The target is the damage-inducible protein DinB from Solitalea, or possibly one domain of it. The site is a patch of helices and loops, where three histidines lie near a tryptophan and several leucines.

Target sequence: MKSHFQRLYEYENWANGRVINTLKQISNPPERSLLLLAHLLISQREWLHRIVKKTTTNKFWELYDLEQSESLYNQNSEEWRHFFLTIQEDDLNVPFHYQTSKGEQYDTPMFDILTHLINHSSYHRGQIIDSLKGVIEPLPITDFIVFSRNP

Starting design, a 91-residue minibinder: SELQRFNAAVQRLANNGDEEAREEVEDYIQDLEDDELGLQAMFLIRAVEKLKESSDGDERKKLRKRVQKRAQKVMRRAQRQAARRSSSSSQ

Folding the sequences together gives this model.
Amino acid sequence: MKSHFQRLYEYENWANGRVINTLKQISNPPERSLLLLAHLLISQREWLHRIVKKTTTNKFWELYDLEQSESLYNQNSEEWRHFFLTIQEDDLNVPFHYQTSKGEQYDTPMFDILTHLINHSSYHRGQIIDSLKGVIEPLPITDFIVFSRNP
Amino acid sequence: SELQRFNAAVQRLANNGDEEAREEVEDYIQDLEDDELGLQAMFLIRAVEKLKESSDGDERKKLRKRVQKRAQKVMRRAQRQAARRSSSSSQ
């Protein structure tokens, strides 16, 4: 199970890198693309920091430009890589307790948190790519199956 | 209500660029189960920041209209989200 998530997070890096590289070719990227990219990357940071540092800013929405988002992308890539080097297989089933910014408390298995971030990122990546229609060609291909065929 | 306080903050932010109102808007949207509301609030905040940075009269007129339009979208979305929560806890 651990190695599967590690591979899914390698996919995340590949997919987000392709989106960032496409956005860098646009002189005025759509605001929607920049806001969603920032939210996607900030969510990855905040959930990881919630897990490993037991603290978080609870700010999942912030204004980032593309340079700030690329910096966060690089930071996330390194911190998530380190996370998978340090966790054990049994950690994936351990309930993780956390509190939302609104004071709501949850106990969520680590497996579900990791799954949520993959699903959340894929959802927003689709929105980002949709916002690029008519802005740039070609659109980035970020399908997981494409990643899986090109090891 | 929390929704009424949020809408008042959205209006203060849109009308005055009030930093306390911005913080109230930002705080409300965190950890919501509605990323579209979060996105619309960020569009509003970005438009207010652009207005603060602009010194050109024609650009400022366009930005003020954009800010008001985005504020209305945010408040409509927040109303819909609050209605969904109320329908699940109507007792």
């Amino acid at each position: 199970m651990k190695s599967h998530f590690q591979r899914l997070y390698e996919y995340e890096n590949w997919a987000n890198g392709r989106v960032i590289n496409t956005l860098k070719q646009i002189s005025n990227p759509p605001e929607r693309s920049l806001l969603l990219l920032a939210h996607l990357l900030i969510s990855q940071r905040e959930w990881l920091h919630r897990i490993v540092k037991k603290t978080t800013t609870n700010k999942f929405w912030e204004l980032y430009d593309l340079e700030q988002s690329e910096s966060l992308y690089n930071q996330n890539s390194e911190e998530w890589r380190h996370f998978f080097l340090t966790i054990q297989e049994d950690d994936l089933n351990v309930p993780f307790h956390y509190q939302t910014s609104k004071g709501e408390q949850y106990d969520t298995p680590m497996f579900d948190i990791l799954t949520h971030l993959i699903n959340h990122s894929s959802y927003h990546r689709g929105q980002i790519i949709d916002s690029l229609k008519g802005v740039i060609e070609p659109l980035p291909i970020t399908d997981f199956i494409v990643f899986s065929r090109n090891p | 209500s929390e929704l009424q306080r949020f809408n008042a903050a959205v209006q203060r932010l849109a009308n005055n660029g009030d930093e306390e109102a911005r913080e109230e808007v930002e705080d409300y949207i965190q950890d919501l189960e509605d990323d579209e509301l979060g996105l619309q609030a960020m569009f509003l905040i970005r438009a207010v920041e652009k207005l603060k940075e602009s010194s050109d009269g024609d650009e400022r007129k366009k930005l003020r209209k954009r800010v008001q339009k985005r504020a209305q979208k945010v408040m409509r979305r927040a109303q819909r989200q609050a209605a969904r929560r109320s329908s699940s806890s109507s007792q």

No binder here has been made or tested; all structures and binding effects are computed. Each step alters the parent, the best design so far. Changes always refer to binder residues.

## Step 1: positions 38 and 42

Does p.Gly38Trp with p.Met42Ile improve predicted binding? No, it is a large regression, and the parent stays.

In the binder's third helix, Gly38 grazes target Trp61, while Met42 rests against target Leu35, Trp61, Glu62 and Leu63. The variant cannot be placed reliably on the target. Tryptophan may not fit where glycine sits, or branched isoleucine may lack methionine's reach.

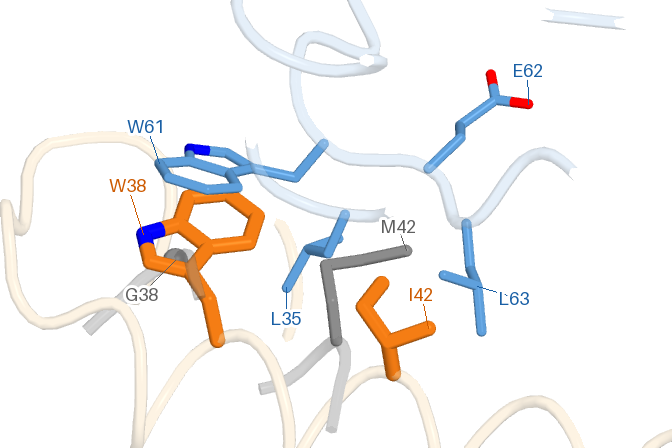
The p.Met42Ile and p.Gly38Trp changes near target Leu35, Trp61, Glu62 and Leu63, with old side chains gray, new ones orange and target residues blue. Only one of the repeated predictions is pictured each time, with dashes for its possible hydrogen bonds; a bond that most other predictions lack is treated as absent in the text.

## Step 2: positions 29 and 35

Do p.Ile29Asn and p.Asp35Thr bring stronger binding than the parent's? No, predicted binding weakens greatly.

Binder Ile29, in the second helix, leans on target Trp61. Binder Asp35, in the third, hydrogen-bonds to target His39, His120 and His124. Again no trustworthy arrangement emerges. Threonine lacks the carboxylate that plausibly organizes these bonds, and asparagine is a polar replacement for a greasy contact.

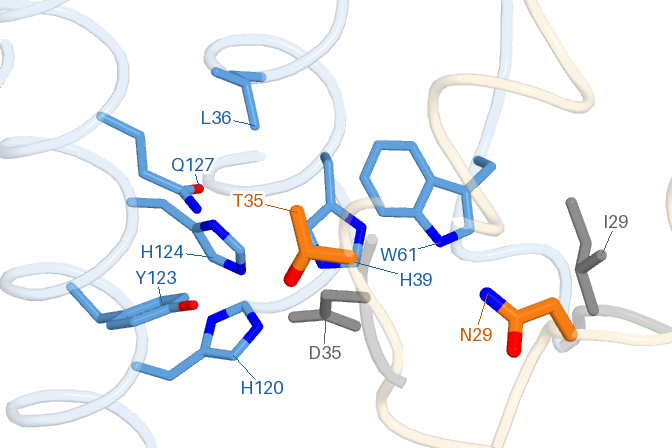
The p.Asp35Thr and p.Ile29Asn changes near target His39, Trp61, His120 and His124.

## Step 3: positions 28 and 42

Does binding get worse or better with p.Tyr28Trp and p.Met42Tyr? Much worse, the prediction says.

Binder Trp28 lies against target Lys102, replacing Tyr28's backbone hydrogen bond. Binder Tyr42 bonds to the backbone of target Leu63 but leaves Glu62. Binder Asp31, in the loop before the third helix, also slips off target Phe60 and Thr100, suggesting that the larger rings disturb the fit.

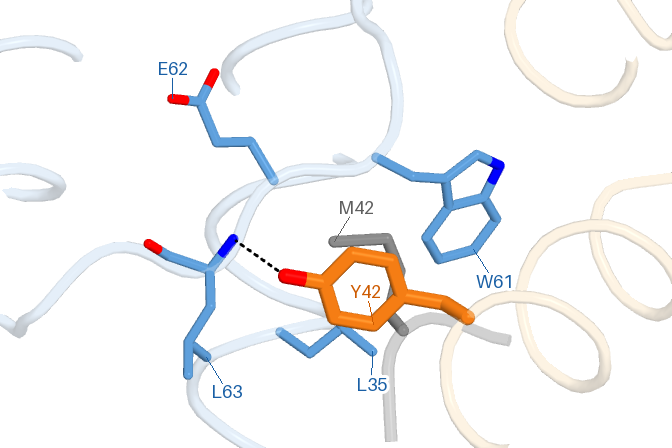
The p.Met42Tyr change beside target Leu35, Trp61, Glu62 and Leu63.

## Step 4: positions 28, 35 and 42

Do p.Tyr28His, p.Asp35Glu and p.Met42His strengthen or weaken the complex? They weaken it greatly in the model.

Binder Glu35 still bonds to all three histidines but no longer packs against target Trp61 or His124. Binder His42 loses target Trp61 and Leu63, and binder His28 makes no lasting contact. Keeping the histidine bonds is apparently not enough when the surrounding packing erodes.

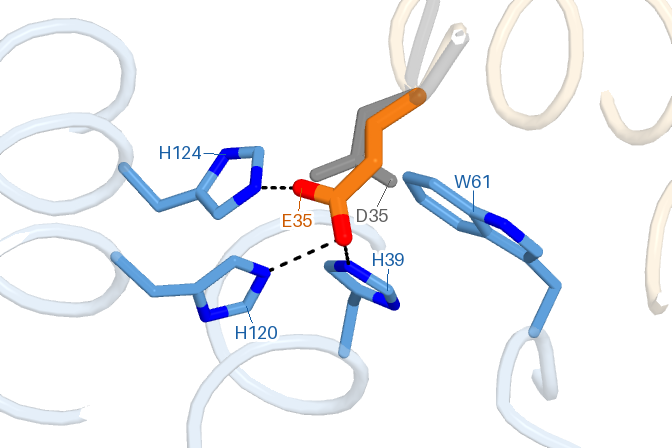
The p.Asp35Glu change among target His39, Trp61, His120 and His124.

## Step 5: positions 29, 43 and 69

Is the variant with p.Ile29Val, p.Phe43Met and p.Lys69Arg an improvement? Yes, a predicted improvement, and it becomes the parent.

Binder Val29 only brushes target Trp61. In the third helix, Met43 keeps phenylalanine's contacts with target Glu31 and Leu35 but drops Arg32. Position 69, in the fourth helix, has no stable target contact either way. Flexible methionine may settle more easily, but the contacts do not explain the gain.

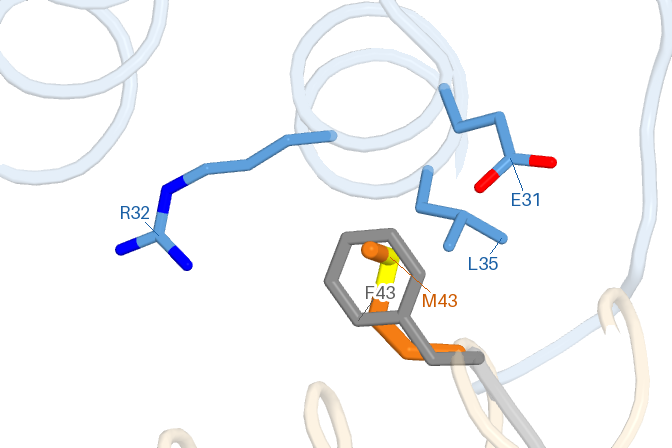
The p.Phe43Met change beside target Glu31, Arg32 and Leu35.

## Step 6: positions 46, 49 and 85

Do p.Arg46His, p.Glu49Gln and p.Arg85Lys bring stronger binding? No, predicted binding roughly matches that of the parent, which stays.

Binder His46 adds a hydrogen bond to target Glu31 and touches Leu63, while positions 49 and 85 remain marginal. Binder Lys50 loses its salt bridge to target Glu31 as binder Glu36 gains one to target Arg32. These exchanges may cancel.

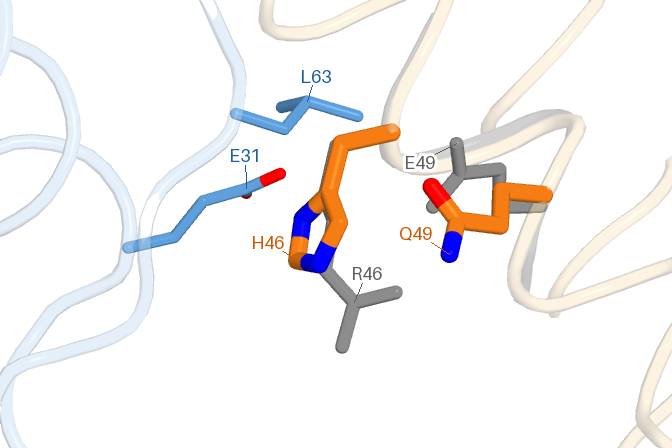
The p.Arg46His and p.Glu49Gln changes near target Glu31 and Leu63.

## Step 7: positions 26 and 33

Is binding worse or better with p.Glu26Asp and p.Glu33Pro? Most likely neither, by prediction, so neither change is kept.

Binder Asp26 trades faint contact with target Trp61 and Glu62 for a salt bridge to Lys59. In the loop, Pro33 gives up a glancing touch on target Tyr106. Binder Glu2 loses its bridge to target Lys102, perhaps offsetting the new pair.

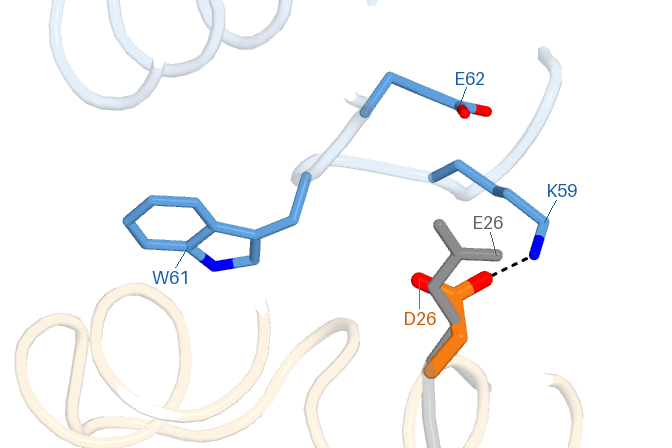
The p.Glu26Asp change near target Lys59, Trp61 and Glu62.

## Step 8: positions 31 and 39

Do p.Asp31Glu and p.Leu39Tyr strengthen or weaken the complex? They are predicted to weaken it greatly.

Binder Asp31 nestles against target Phe60, Thr100 and Ser101, hydrogen-bonding to Ser101 and pairing with Arg50. The longer glutamate forfeits nearly all of this, though binder Glu33 takes over some contacts. Binder Tyr39 retains leucine's neighbors, target Arg32, Leu35, Leu36 and Trp61, and adds a hydrogen bond to Arg32. The disrupted loop is the more visible damage.

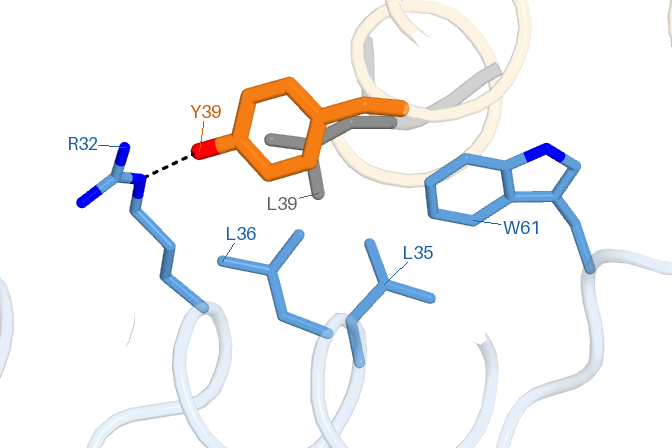
The p.Leu39Tyr change among target Arg32, Leu35, Leu36 and Trp61.

## Step 9: positions 39, 42 and 85

Do p.Leu39Asp, p.Met42Tyr and p.Arg85Asn improve binding? No, the model shows a regression.

Binder Asp39 forms a salt bridge with target Arg32 but abandons Leu35 and Leu36. Binder Tyr42 again leaves target Glu62, this time bonding to Trp61's backbone, and position 85 stays uninvolved. A charge is probably poor compensation for lost hydrophobic packing.

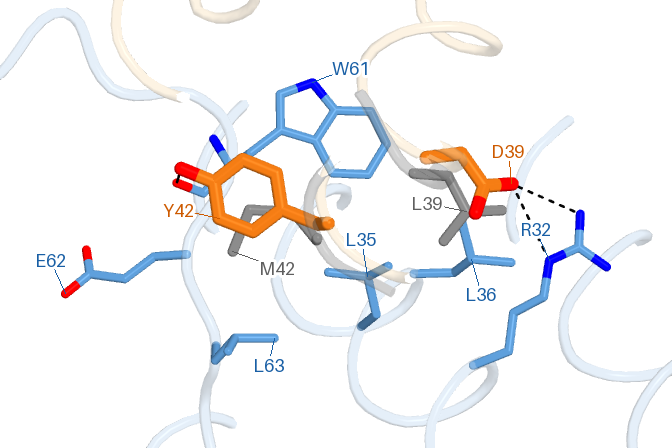
The p.Met42Tyr and p.Leu39Asp changes near target Arg32, Leu35, Leu36, Trp61 and Leu63.

## Step 10: positions 28, 30 and 35

Do p.Tyr28Ala, p.Gln30Arg and p.Asp35Arg bring stronger binding? No, computed binding weakens sharply.

Binder Arg35 touches target His120 and His124 but loses every histidine hydrogen bond, as might be expected when a donor replaces an acceptor. In the loop, Arg30 lies along target Asn58 and Lys59 without glutamine's bonds to the Phe60 and Trp61 backbone. Binder Ala28 lets go of target Lys102.

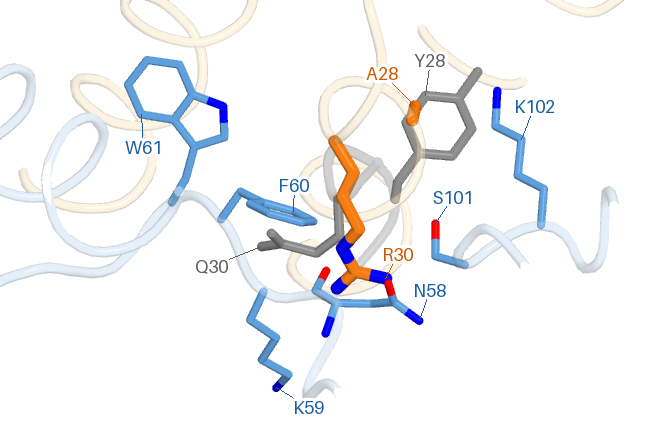
The p.Gln30Arg and p.Tyr28Ala changes near target Asn58, Lys59, Phe60, Trp61 and Lys102.

## Step 11: positions 22 and 39

Does binding get worse or better with p.Arg22Ile and p.Leu39Ile? Worse, according to the prediction.

Binder position 22 loses only a faint touch on target Leu63. Binder Ile39 misses target Leu35, while binder Asp31 loses its bridge to target Arg50 and binder Asp35 its bond to target His39. Branching close to the backbone may shift the helix, so shape seems to matter alongside hydrophobicity.

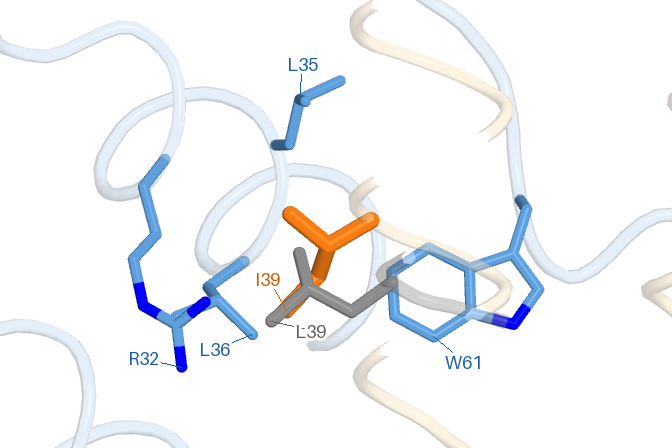
The p.Leu39Ile change among target Arg32, Leu35, Leu36 and Trp61.

## Step 12: positions 22, 35 and 45

Do p.Arg22Leu, p.Asp35Gln and p.Ile45Ala strengthen or weaken the complex? They weaken the modelled complex.

Binder Gln35 bonds only to target His39, whereas aspartate reaches all three histidines. Binder Ala45 settles against target Leu63 as binder Leu22 leaves it. The longer, neutral amide at 35 is the likeliest cause, though it is not tested alone.

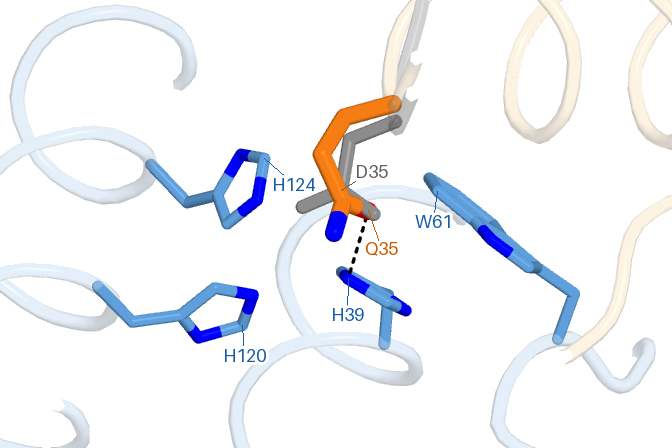
The p.Asp35Gln change among target His39, Trp61, His120 and His124.

## Step 13: positions 26 and 45

Does p.Glu26Val with p.Ile45Val improve binding? Yes, an improvement is predicted, and this variant becomes the parent.

Binder Val26 still skims target Trp61 but no longer Glu62, and binder Val45 skims target Leu63 as isoleucine does. Removing an acid near target Glu62 might relieve repulsion, but such faint contacts offer no firm explanation.

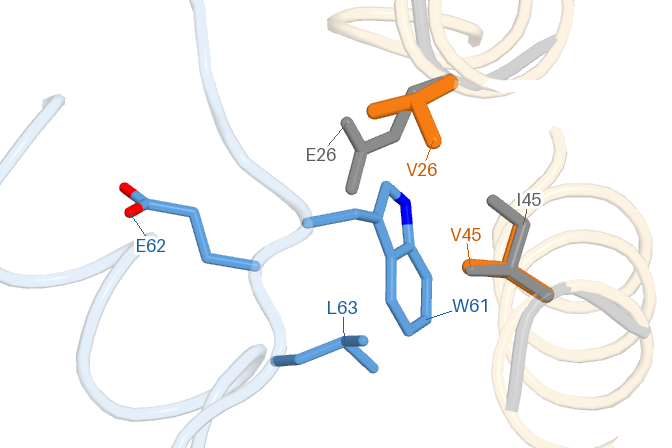
The p.Glu26Val and p.Ile45Val changes near target Trp61, Glu62 and Leu63.

## Step 14: positions 33, 46 and 49

Do p.Glu33Tyr, p.Arg46Lys and p.Glu49Leu bring stronger binding? No, computed binding is about level, and the parent stays.

Binder position 46 switches from target Glu31 to Leu35 and Leu63. Binder Tyr33 just reaches target Tyr98 and Thr100, and binder Leu49 still only grazes target Leu63. These edge positions appear tolerant of varied chemistry.

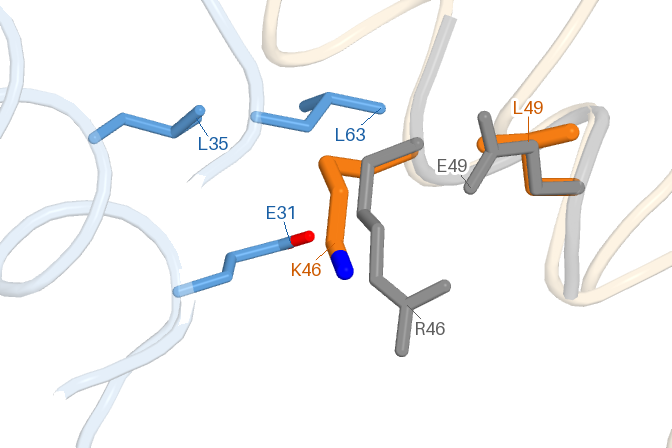
The p.Arg46Lys and p.Glu49Leu changes near target Glu31, Leu35 and Leu63.

## Step 15: positions 20, 39 and 81

Is binding worse or better with p.Glu20Asp, p.Leu39Phe and p.Gln81Tyr? Worse, the model suggests.

Binder positions 20 and 81 have no lasting target contact. Binder Phe39 keeps leucine's four neighbors, but binder Asp35 stops packing against target His39 and binder Met43 leaves target Glu31. The bulkier ring may nudge adjacent helical turns away.

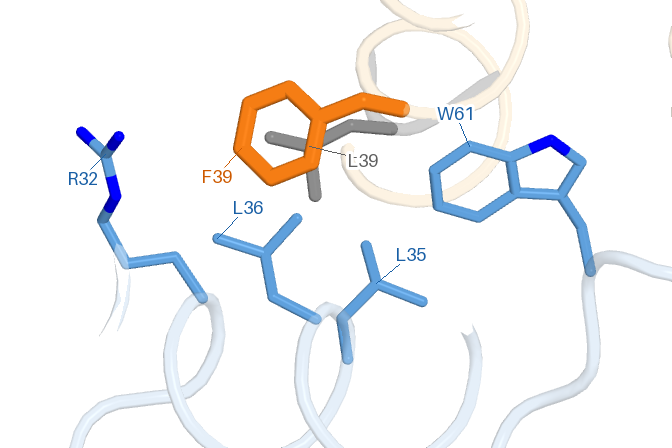
The p.Leu39Phe change among target Arg32, Leu35, Leu36 and Trp61.

## Step 16: positions 28, 30 and 31

Do p.Tyr28Glu, p.Gln30Ile and p.Asp31Trp strengthen or weaken the complex? The prediction is that they weaken it.

Binder Glu28 gains a salt bridge to target Lys102. However, binder Ile30 loses the bonds to the target's Phe60 and Trp61 backbone, and binder Trp31 leaves target Phe60, Thr100 and Ser101 for Lys102. Hydrophobic side chains seem unable to replace this loop's polar anchors.

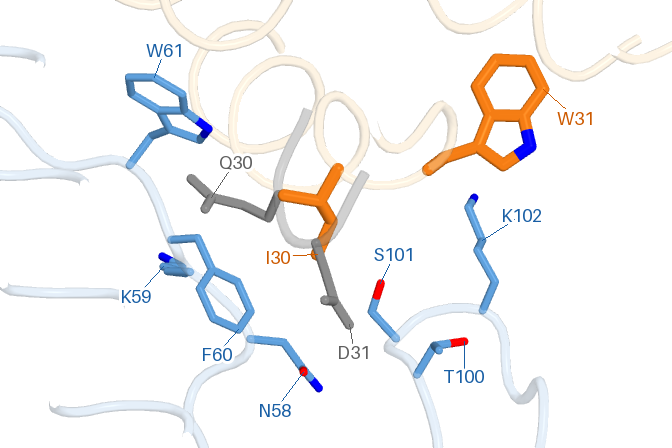
The p.Gln30Ile and p.Asp31Trp changes near target Phe60, Trp61, Thr100, Ser101 and Lys102.

## Step 17: positions 39 and 76

Does p.Leu39Phe with p.Arg76Lys improve binding? No, it is a predicted regression.

Binder position 76 makes no stable target contact, which points toward Phe39. The ring keeps leucine's partners, but binder Met43 and Arg70 both lose hold of target Glu31, again suggesting crowding.

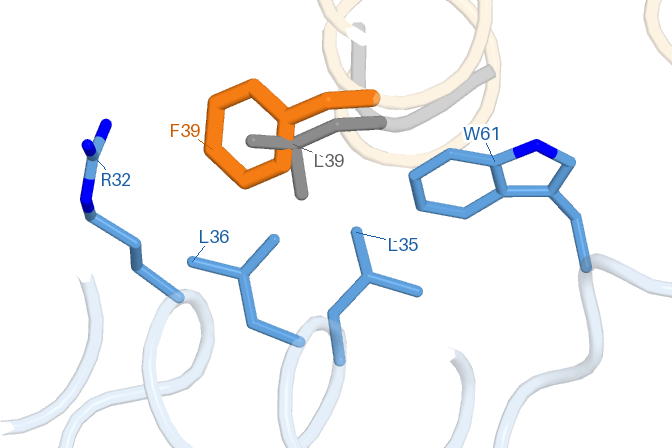
The p.Leu39Phe change beside target Arg32, Leu35, Leu36 and Trp61.

## Step 18: positions 31, 39 and 49

Do p.Asp31Glu, p.Leu39Phe and p.Glu49Asp bring stronger binding? No, predicted binding weakens.

Binder Glu31 touches only target Lys102, losing aspartate's bond to Ser101, so matching the charge appears insufficient. Phe39 keeps the same partners, Asp49 stays peripheral, and binder Arg70 again loses its bridge to target Glu31.

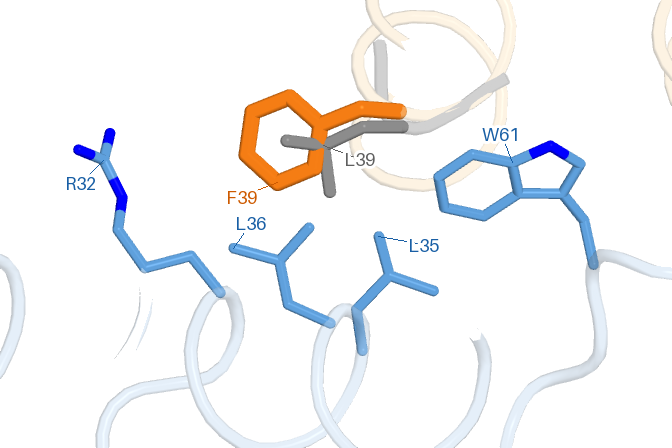
The p.Leu39Phe change against target Arg32, Leu35, Leu36 and Trp61.

## What the predictions favor

The best design comes from step 13. It carries p.Glu26Val, p.Ile29Val, p.Phe43Met, p.Ile45Val and p.Lys69Arg, and is predicted to bind better than the start, with a confidently modelled interface.

Final sequence: SELQRFNAAVQRLANNGDEEAREEVVDYVQDLEDDELGLQAMMLVRAVEKLKESSDGDERKKLRKRVQRRAQKVMRRAQRQAARRSSSSSQ

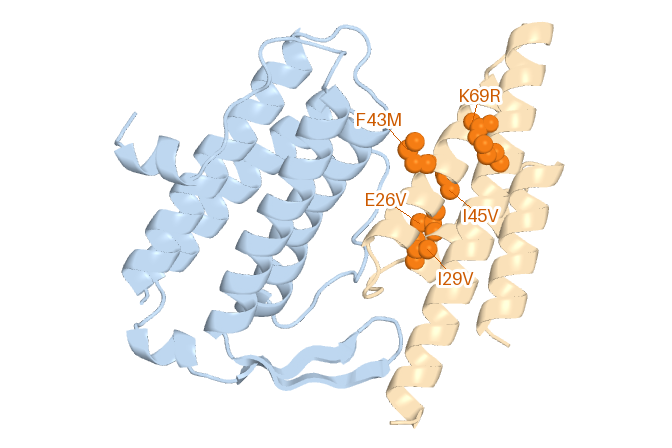
The final complex, with the target pale blue, the binder pale orange and side chains that differ from the start as orange spheres.

Because changes come in groups, individual preferences are inferences. The predictions favor a short carboxylate at binder position 35, facing target His39, His120 and His124. In the binder's loop, they favor Gln30 bonding to the target's Phe60 and Trp61 backbone, and Asp31 tucked against target Ser101.

Binder Leu39 and Met42 cover the hydrophobic patch around target Leu35 and Trp61, which seems to suit nonaromatic side chains without branching near the backbone. The favored design adds Met43 beside them, valines at 26, 29 and 45, and salt bridges to target Glu31, Lys59 and Lys102. Binder positions 33, 46 and 49 appear to allow variety.

The predictions argue against rings at binder positions 39 and 42, longer side chains at 31 and 35, and giving up core packing or loop hydrogen bonds for a new salt bridge.